How does a protein get a grip on a surface that offers so few large side chains at its center? The site on this Streptomyces glyoxalase posed that problem. It presented a stretch of threonine, glycine and proline, with leucines and a phenylalanine nearby and charged glutamates and arginines among them. The binder was a nanobody. Every structure and every verdict on binding here came from computation, and none from an experiment.

The target sequence was: MAVLKTYARLWTDDLDQALPLLEELTGEEPHLRLAFEQVALAAVGNFLVIAGPAEERARYSHASATVVVDDLDALLATLTSAGATVTTPTTGGPTGRFLYARHADGAEIEYVEWTPELVRRIIPG

The starting nanobody was: QLQLVESGGGLVQAGGSMRLSCAASRNTADGYVGWHRQAPGKQRELVAKIFRDSIEYADSVKGRFTISRDNTKNTVYLQMNSLKVEDTAVYYCAAFDLDELGYYWGQGTQVTVSS

The two are predicted to dock like this:
Amino acid sequence: MAVLKTYARLWTDDLDQALPLLEELTGEEPHLRLAFEQVALAAVGNFLVIAGPAEERARYSHASATVVVDDLDALLATLTSAGATVTTPTTGGPTGRFLYARHADGAEIEYVEWTPELVRRIIPG
Amino acid sequence: QLQLVESGGGLVQAGGSMRLSCAASRNTADGYVGWHRQAPGKQRELVAKIFRDSIEYADSVKGRFTISRDNTKNTVYLQMNSLKVEDTAVYYCAAFDLDELGYYWGQGTQVTVSS
Repeated sequence: MAVLKTYARLWTDDLDQALPLLEELTGEEPHLRLAFEQVALAAVGNFLVIAGPAEERARYSHASATVVVDDLDALLATLTSAGATVTTPTTGGPTGRFLYARHADGAEIEYVEWTPELVRRIIPG
Repeated sequence: QLQLVESGGGLVQAGGSMRLSCAASRNTADGYVGWHRQAPGKQRELVAKIFRDSIEYADSVKGRFTISRDNTKNTVYLQMNSLKVEDTAVYYCAAFDLDELGYYWGQGTQVTVSS
């Protein structure tokens, strides 16, 4: 089981206003972009920007990071052994399977296992 | 760019049935496809989703709606049974596209359930 990529989550009213600074800081254009219900999401470098009205994006503010792993079931076993609580059980999303877990210290993170195709497109090597 | 076209909407009496279709411009295979709806004055909500072997439904439609996929026709369906007036909405399909790395939406189809 390996961590493939980690995103710091950012929340904003307007995706297009937030992206230029992140593109400048990272030297990259967004490599993933989703418009889902009342929020828009974009991944650039190691940032995941969640944009929308404050009430809607607040649904995502409980988690500080999104962490991509190669084996979500192995990750879940490790988290459980370390005393983490699953706050959203494994379910499918547009990019693959995901869960939310709150660590024993209170940090909450989204853990995602991307599809193999998406890993090949985004993860070097 | 992946294009999605919904069809099959219309007027139906409460208790009736209707099947919506979402035709994709290319094969979405085992990829993620979701049906969403937006009722007047309400926020858009996910109704049903399919990804590989996994199917999930919103609680408000469990047991009444069935999502299915025919990859030979590049089409995803939403079978809606025991329709209620509260199911009145514009229904949208959306799919994740690996070529463009994004989630793309159809234009929507209106479903109106009369009492």

Residues were numbered sequentially along each chain, without an antibody numbering scheme. Each round began from the best design so far and was judged against it.

We began in the binder's CDR3, with valine in place of Phe96. The phenylalanine lay against the target's Leu32, Leu34, Pro94, Thr95 and Leu118. This variant was expected to be a weaker binder and was set aside. Of those partners, valine reached only Pro94, and hydrogen bonds elsewhere to the target's Glu56 and Arg33 disappeared. The smaller side chain probably could not span this largely hydrophobic patch.

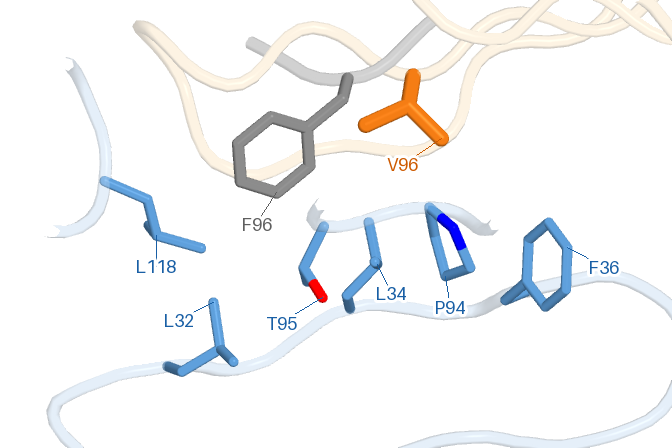
Valine (orange) in place of the binder's Phe96 (gray), with target residues including Leu32, Leu34, Pro94 and Leu118 in blue. Here and below, any dashes link polar atoms that lie close in one sampled model; a bond that most other predictions lack is treated as absent in the text.

The second round put threonine in place of Glu56, a CDR2 residue that hydrogen-bonded to the target's Thr91. The prediction was for a weaker binder, so glutamate stayed. The complex could not be modelled reliably, which left the cause unclear.

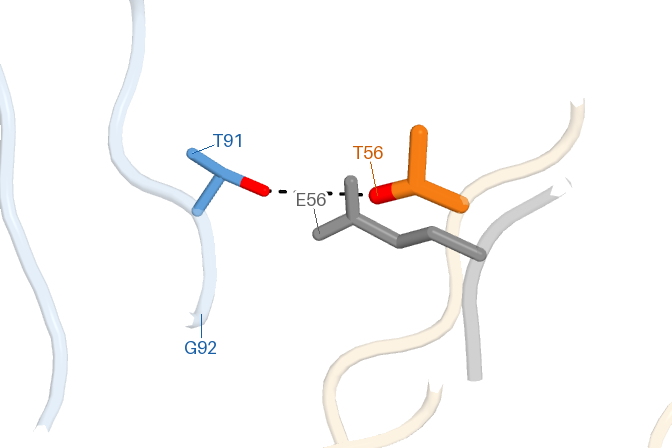
Threonine in place of the binder's Glu56, beside the target's Thr91 and Gly92.

Next came two binder mutations together, phenylalanine in place of Arg52 and glycine in place of Leu98. The arginine only grazed the target's Thr115 and Pro116, while the leucine rested on its Glu117 and Leu118 and made a backbone hydrogen bond to its Arg121. The pair was expected to give a weaker binder and was dropped. No dependable structure emerged. Losing the leucine's packing may have mattered, but neither mutation could be blamed alone.

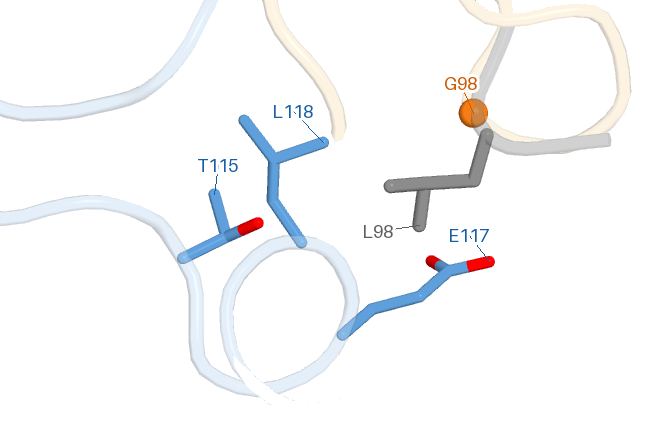
Glycine in place of the binder's Leu98, with the target's Thr115, Glu117 and Leu118.

Round four moved to CDR1, with aspartate in place of Tyr32, whose ring lay across the target's Gly92, Gly93 and Pro94. The result was expected to be a much weaker binder, and its position on the target was uncertain. Glycines leave their backbone exposed to a flat ring, and a short, charged side chain was presumably a poor substitute.

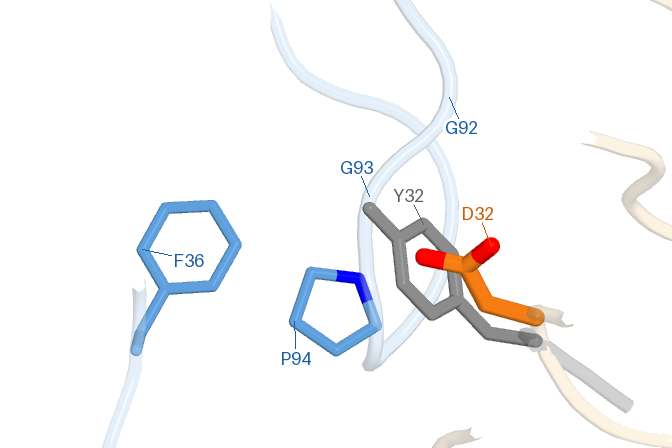
Aspartate in place of the binder's Tyr32, with the target's Phe36, Gly92, Gly93 and Pro94.

Then came tyrosine in place of the binder's Glu56, the hydrogen-bond partner of the target's Thr91. This too was expected to be a weaker binder. With no trustworthy model of the complex, we could say only that neither threonine nor tyrosine matched glutamate in this background.

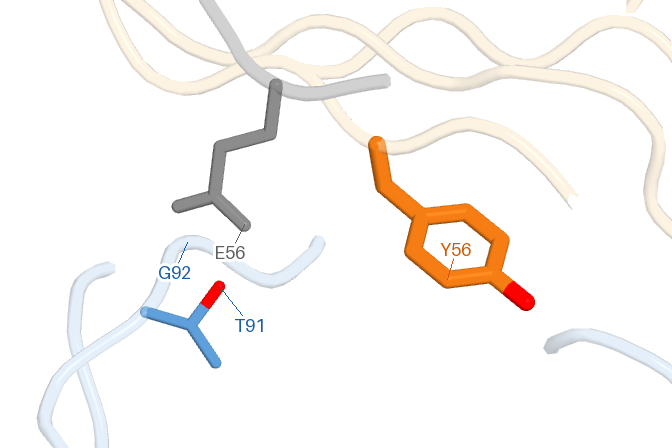
Tyrosine in place of the binder's Glu56, near the target's Thr91 and Gly92.

What about glutamine in place of the binder's Tyr32, the ring covering the target's two glycines and Pro94? A far weaker binder was predicted, with no well-defined arrangement of the two proteins. Glutamine is neutral and longer than aspartate, so charge alone seemed unlikely to explain the earlier loss.

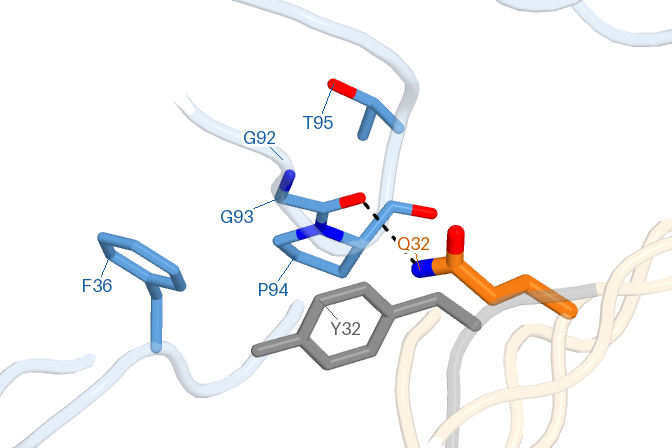
Glutamine in place of the binder's Tyr32, with the target's Phe36 and Gly92 through Thr95.

Round seven tried valine in place of the same Tyr32, over the same glycine and proline stretch. Again the variant was expected to be a much weaker binder, and it could not be placed with confidence. Hydrophobic character apparently was not enough without the breadth of the ring. The starting nanobody remained the best design so far.

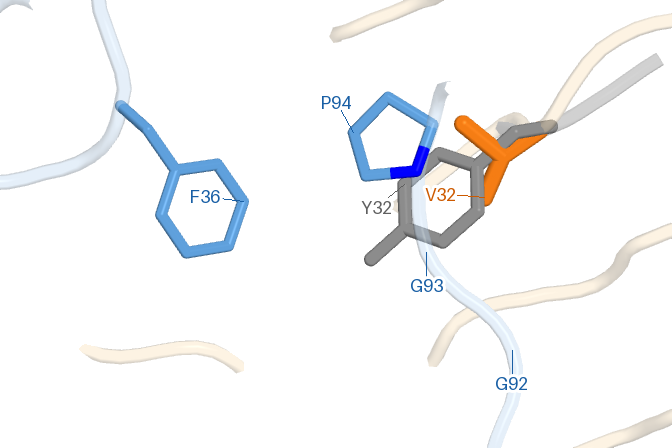
Valine in place of the binder's Tyr32, laid onto the earlier design's pose, with the target's Phe36, Gly92, Gly93 and Pro94.

Round eight put leucine in place of Ser54, a CDR2 residue with no consistent contact with the target. This design was expected to be a stronger binder, and the mutation was carried forward. The leucine settled against the target's Thr91, probably adding buried nonpolar surface where serine had offered none. Elsewhere, the binder's Phe51 gained contact with the target's Gly92, and the backbone of the binder's Arg44 bonded to the target's Gln38, although contacts with the target's Thr95 and Arg33 were lost.

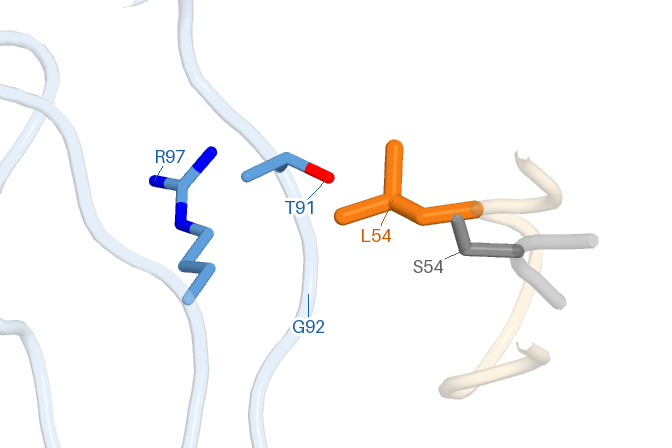
Leucine in place of the binder's Ser54, with the target's Thr91, Gly92 and Arg97.

On that new background came glutamate in place of the binder's Phe96, which now touched the target's Leu32, Leu34 and Pro94. The expectation was a much weaker binder, and phenylalanine stayed. There was no reliable structure to inspect, but burying a carboxylate among leucines and a proline would likely cost it its water with little in return.

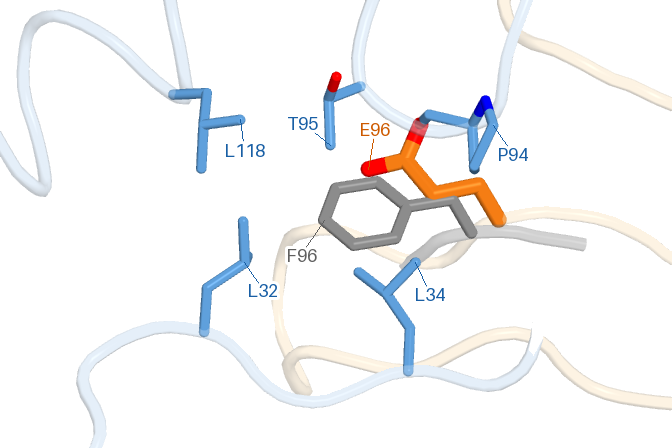
Glutamate in place of the binder's Phe96, among the target's Leu32, Leu34, Pro94 and Leu118.

Round ten combined asparagine in place of the binder's Tyr32 with histidine in place of its Glu56. The tyrosine now touched the target's Phe36 as well as Gly92, Gly93 and Pro94, and the glutamate still bonded to the target's Thr91. Together, the mutations were expected to make a far weaker binder, and the geometry of the complex was unresolved. Earlier rounds made the missing ring a plausible cause, though histidine's share could not be separated.

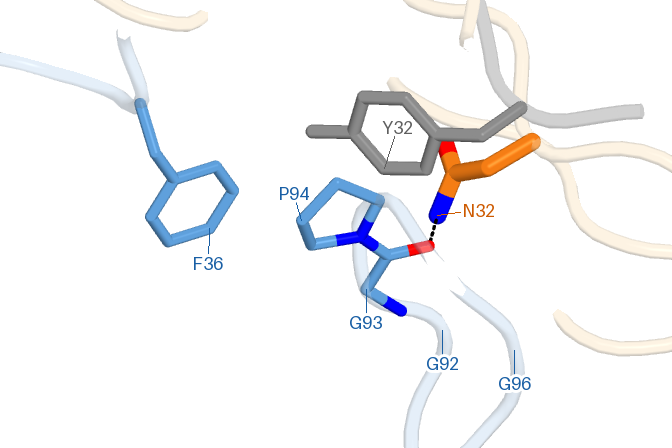
Asparagine in place of the binder's Tyr32, with target residues including Phe36, Gly92, Gly93 and Pro94.

Valine in place of the binder's Tyr32 then returned, this time with Leu54 present and the ring resting on the target's Phe36 and Gly92 through Pro94. Once more it was expected to be a much weaker binder. Here the contacts could be read: valine kept the target's Gly93 and Pro94 but missed Phe36 and Gly92. That supported the idea that this position needed to cover the whole patch.

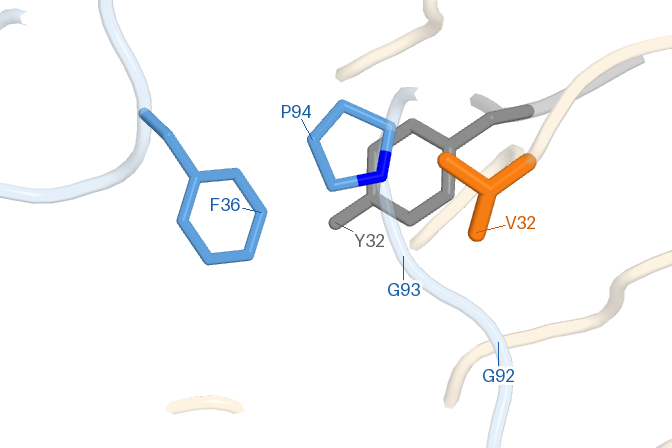
Valine in place of the binder's Tyr32, beside the target's Phe36, Gly92, Gly93 and Pro94.

Round twelve made two CDR2 mutations, lysine in place of Arg52 and aspartate in place of Glu56. The arginine brushed the target's Glu113, Thr115 and Pro116, and the glutamate bonded to its Thr91. The variant was expected to be a stronger binder, so both mutations were kept. Lysine made no lasting contact, while aspartate preserved the hydrogen bond. The binder's Lys49 now also leaned on the target's Thr91, and the binder's Phe51 on the target's Arg97. The loop may have seated more closely, but neither mutation could claim the credit alone.

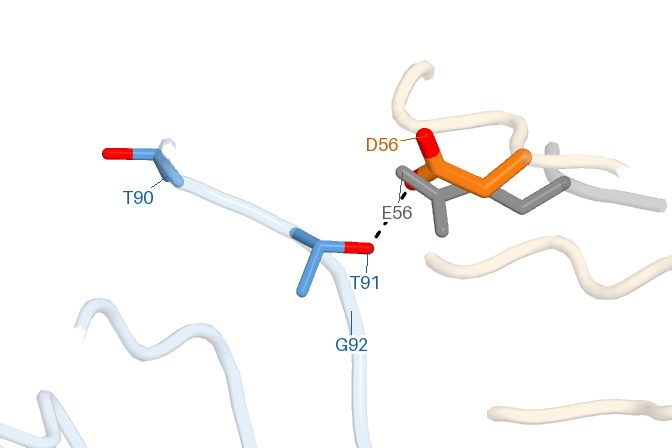
Aspartate in place of the binder's Glu56, with the target's Thr90, Thr91 and Gly92.

The next mutation was arginine in place of the binder's Tyr32, which still covered the target's Phe36, Gly92, Gly93 and Pro94. A much weaker binder was expected, and no convincing complex was found. Arginine has length and a flat end group, but its charge and flexibility probably made it ill suited to this uncharged surface.

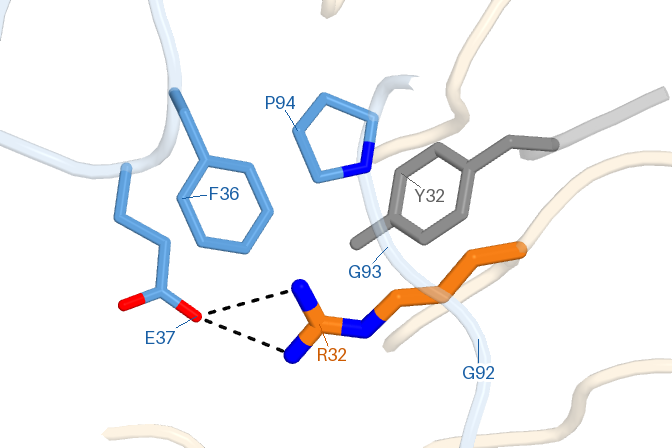
Arginine in place of the binder's Tyr32, with the target's Phe36, Glu37 and Gly92 through Pro94.

Round fourteen put alanine in place of the binder's Asp56, which hydrogen-bonded to the target's Thr91. This variant was expected to bind about as well as the best design so far, and aspartate was retained. Alanine made only glancing contact with Thr91. The hydrogen bond therefore looked dispensable here, and its loss alone was a doubtful explanation for the earlier threonine and tyrosine results. Their branching or bulk, or the different background, may have mattered.

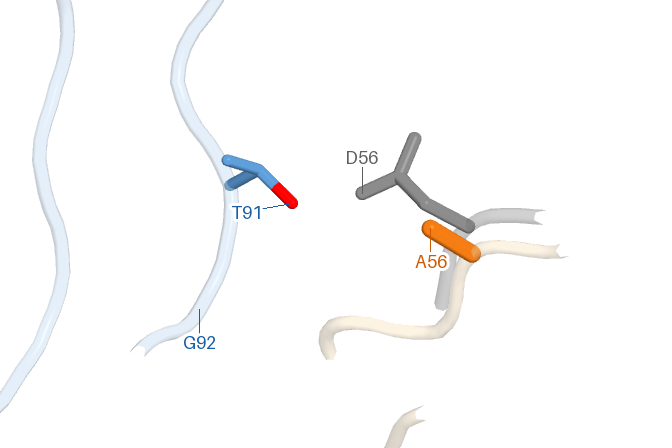
Alanine in place of the binder's Asp56, near the target's Thr91 and Gly92.

Then came tryptophan in place of the binder's Phe96, whose partners at this stage were the target's Leu34 and Pro94. Predicted binding was essentially unchanged, and phenylalanine stayed. Tryptophan kept both contacts and added a hydrogen bond to the backbone of Pro94. Set beside valine and glutamate, this suggested that a large aromatic surface mattered, while the extra bond brought no evident net gain.

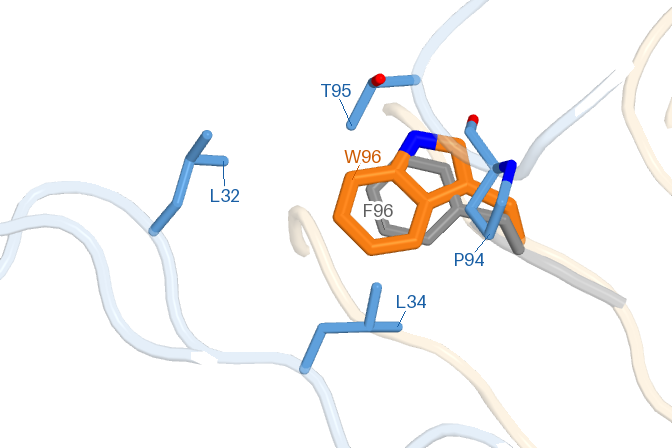
Tryptophan in place of the binder's Phe96, with the target's Leu32, Leu34, Pro94 and Thr95.

Round sixteen placed glutamine in place of Tyr103, a CDR3 residue resting on the target's Phe36. This one was expected to be a stronger binder and became the best design so far. Glutamine still touched Phe36, and it also lay against the target's Glu37 and hydrogen-bonded to that residue's backbone. An amide probably suited this exposed backbone, enough to outweigh the loss of the binder's Arg44 hydrogen bond and Lys49 packing.

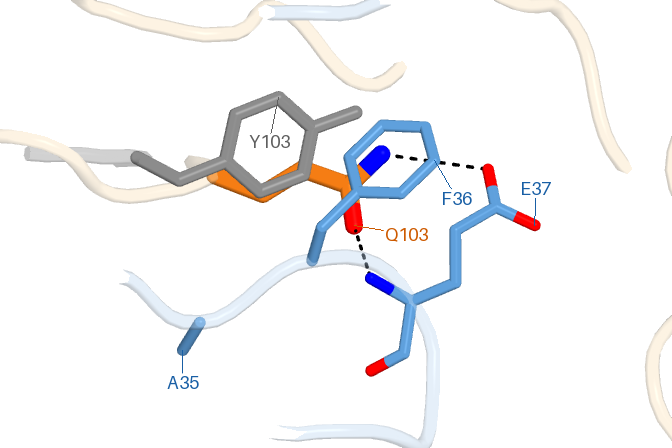
Glutamine in place of the binder's Tyr103, with the target's Ala35, Phe36 and Glu37.

Round seventeen tried phenylalanine in place of the binder's Leu98, which now touched the target's Thr115 and bonded through its backbone to the target's Arg121. The variant was expected to be a weaker binder and was not kept. The ring lay against the target's Glu117, Leu118 and Arg121, but the Thr115 contact and the hydrogen bond were gone. The bulkier side chain may have shifted the loop out of bonding position.

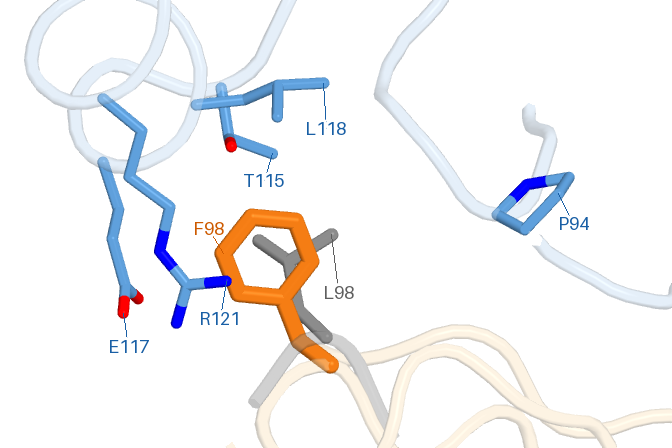
Phenylalanine in place of the binder's Leu98, with target residues including Thr115, Glu117, Leu118 and Arg121.

The best design overall was thus the one from round sixteen, with lysine in place of Arg52, leucine in place of Ser54, aspartate in place of Glu56 and glutamine in place of Tyr103. It was expected to be a much stronger binder than the starting nanobody, and its interface was modelled with confidence.

Its sequence was: QLQLVESGGGLVQAGGSMRLSCAASRNTADGYVGWHRQAPGKQRELVAKIFKDLIDYADSVKGRFTISRDNTKNTVYLQMNSLKVEDTAVYYCAAFDLDELGQYWGQGTQVTVSS

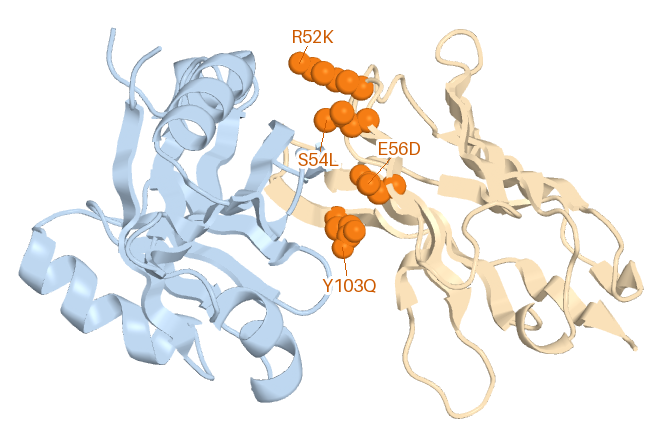
The whole final complex, with the target in pale blue, the binder in pale orange and the side chains that differ from the start as orange spheres.

So what did this target want? Above all, the predictions favored aromatic rings around its glycine and proline stretch: tyrosine at binder position 32, covering the target's Phe36 and Gly92 through Pro94, and phenylalanine or tryptophan at binder position 96, against the target's Leu34 and Pro94. Around the target's Thr91, they favored leucine at binder position 54, alongside the hydrogen bonds of the binder's Lys49, which was never varied. Lysine at binder position 52 and aspartate at 56 were favored as a pair, though alanine served about as well at 56. In CDR3, the predictions preferred glutamine at 103, reaching the backbone of the target's Glu37, and leucine at 98, with its backbone bonded to the target's Arg121. They argued against small or charged replacements for the rings at binder positions 32 and 96, an amide at 32, threonine or tyrosine at 56, and the added bulk of phenylalanine at 98.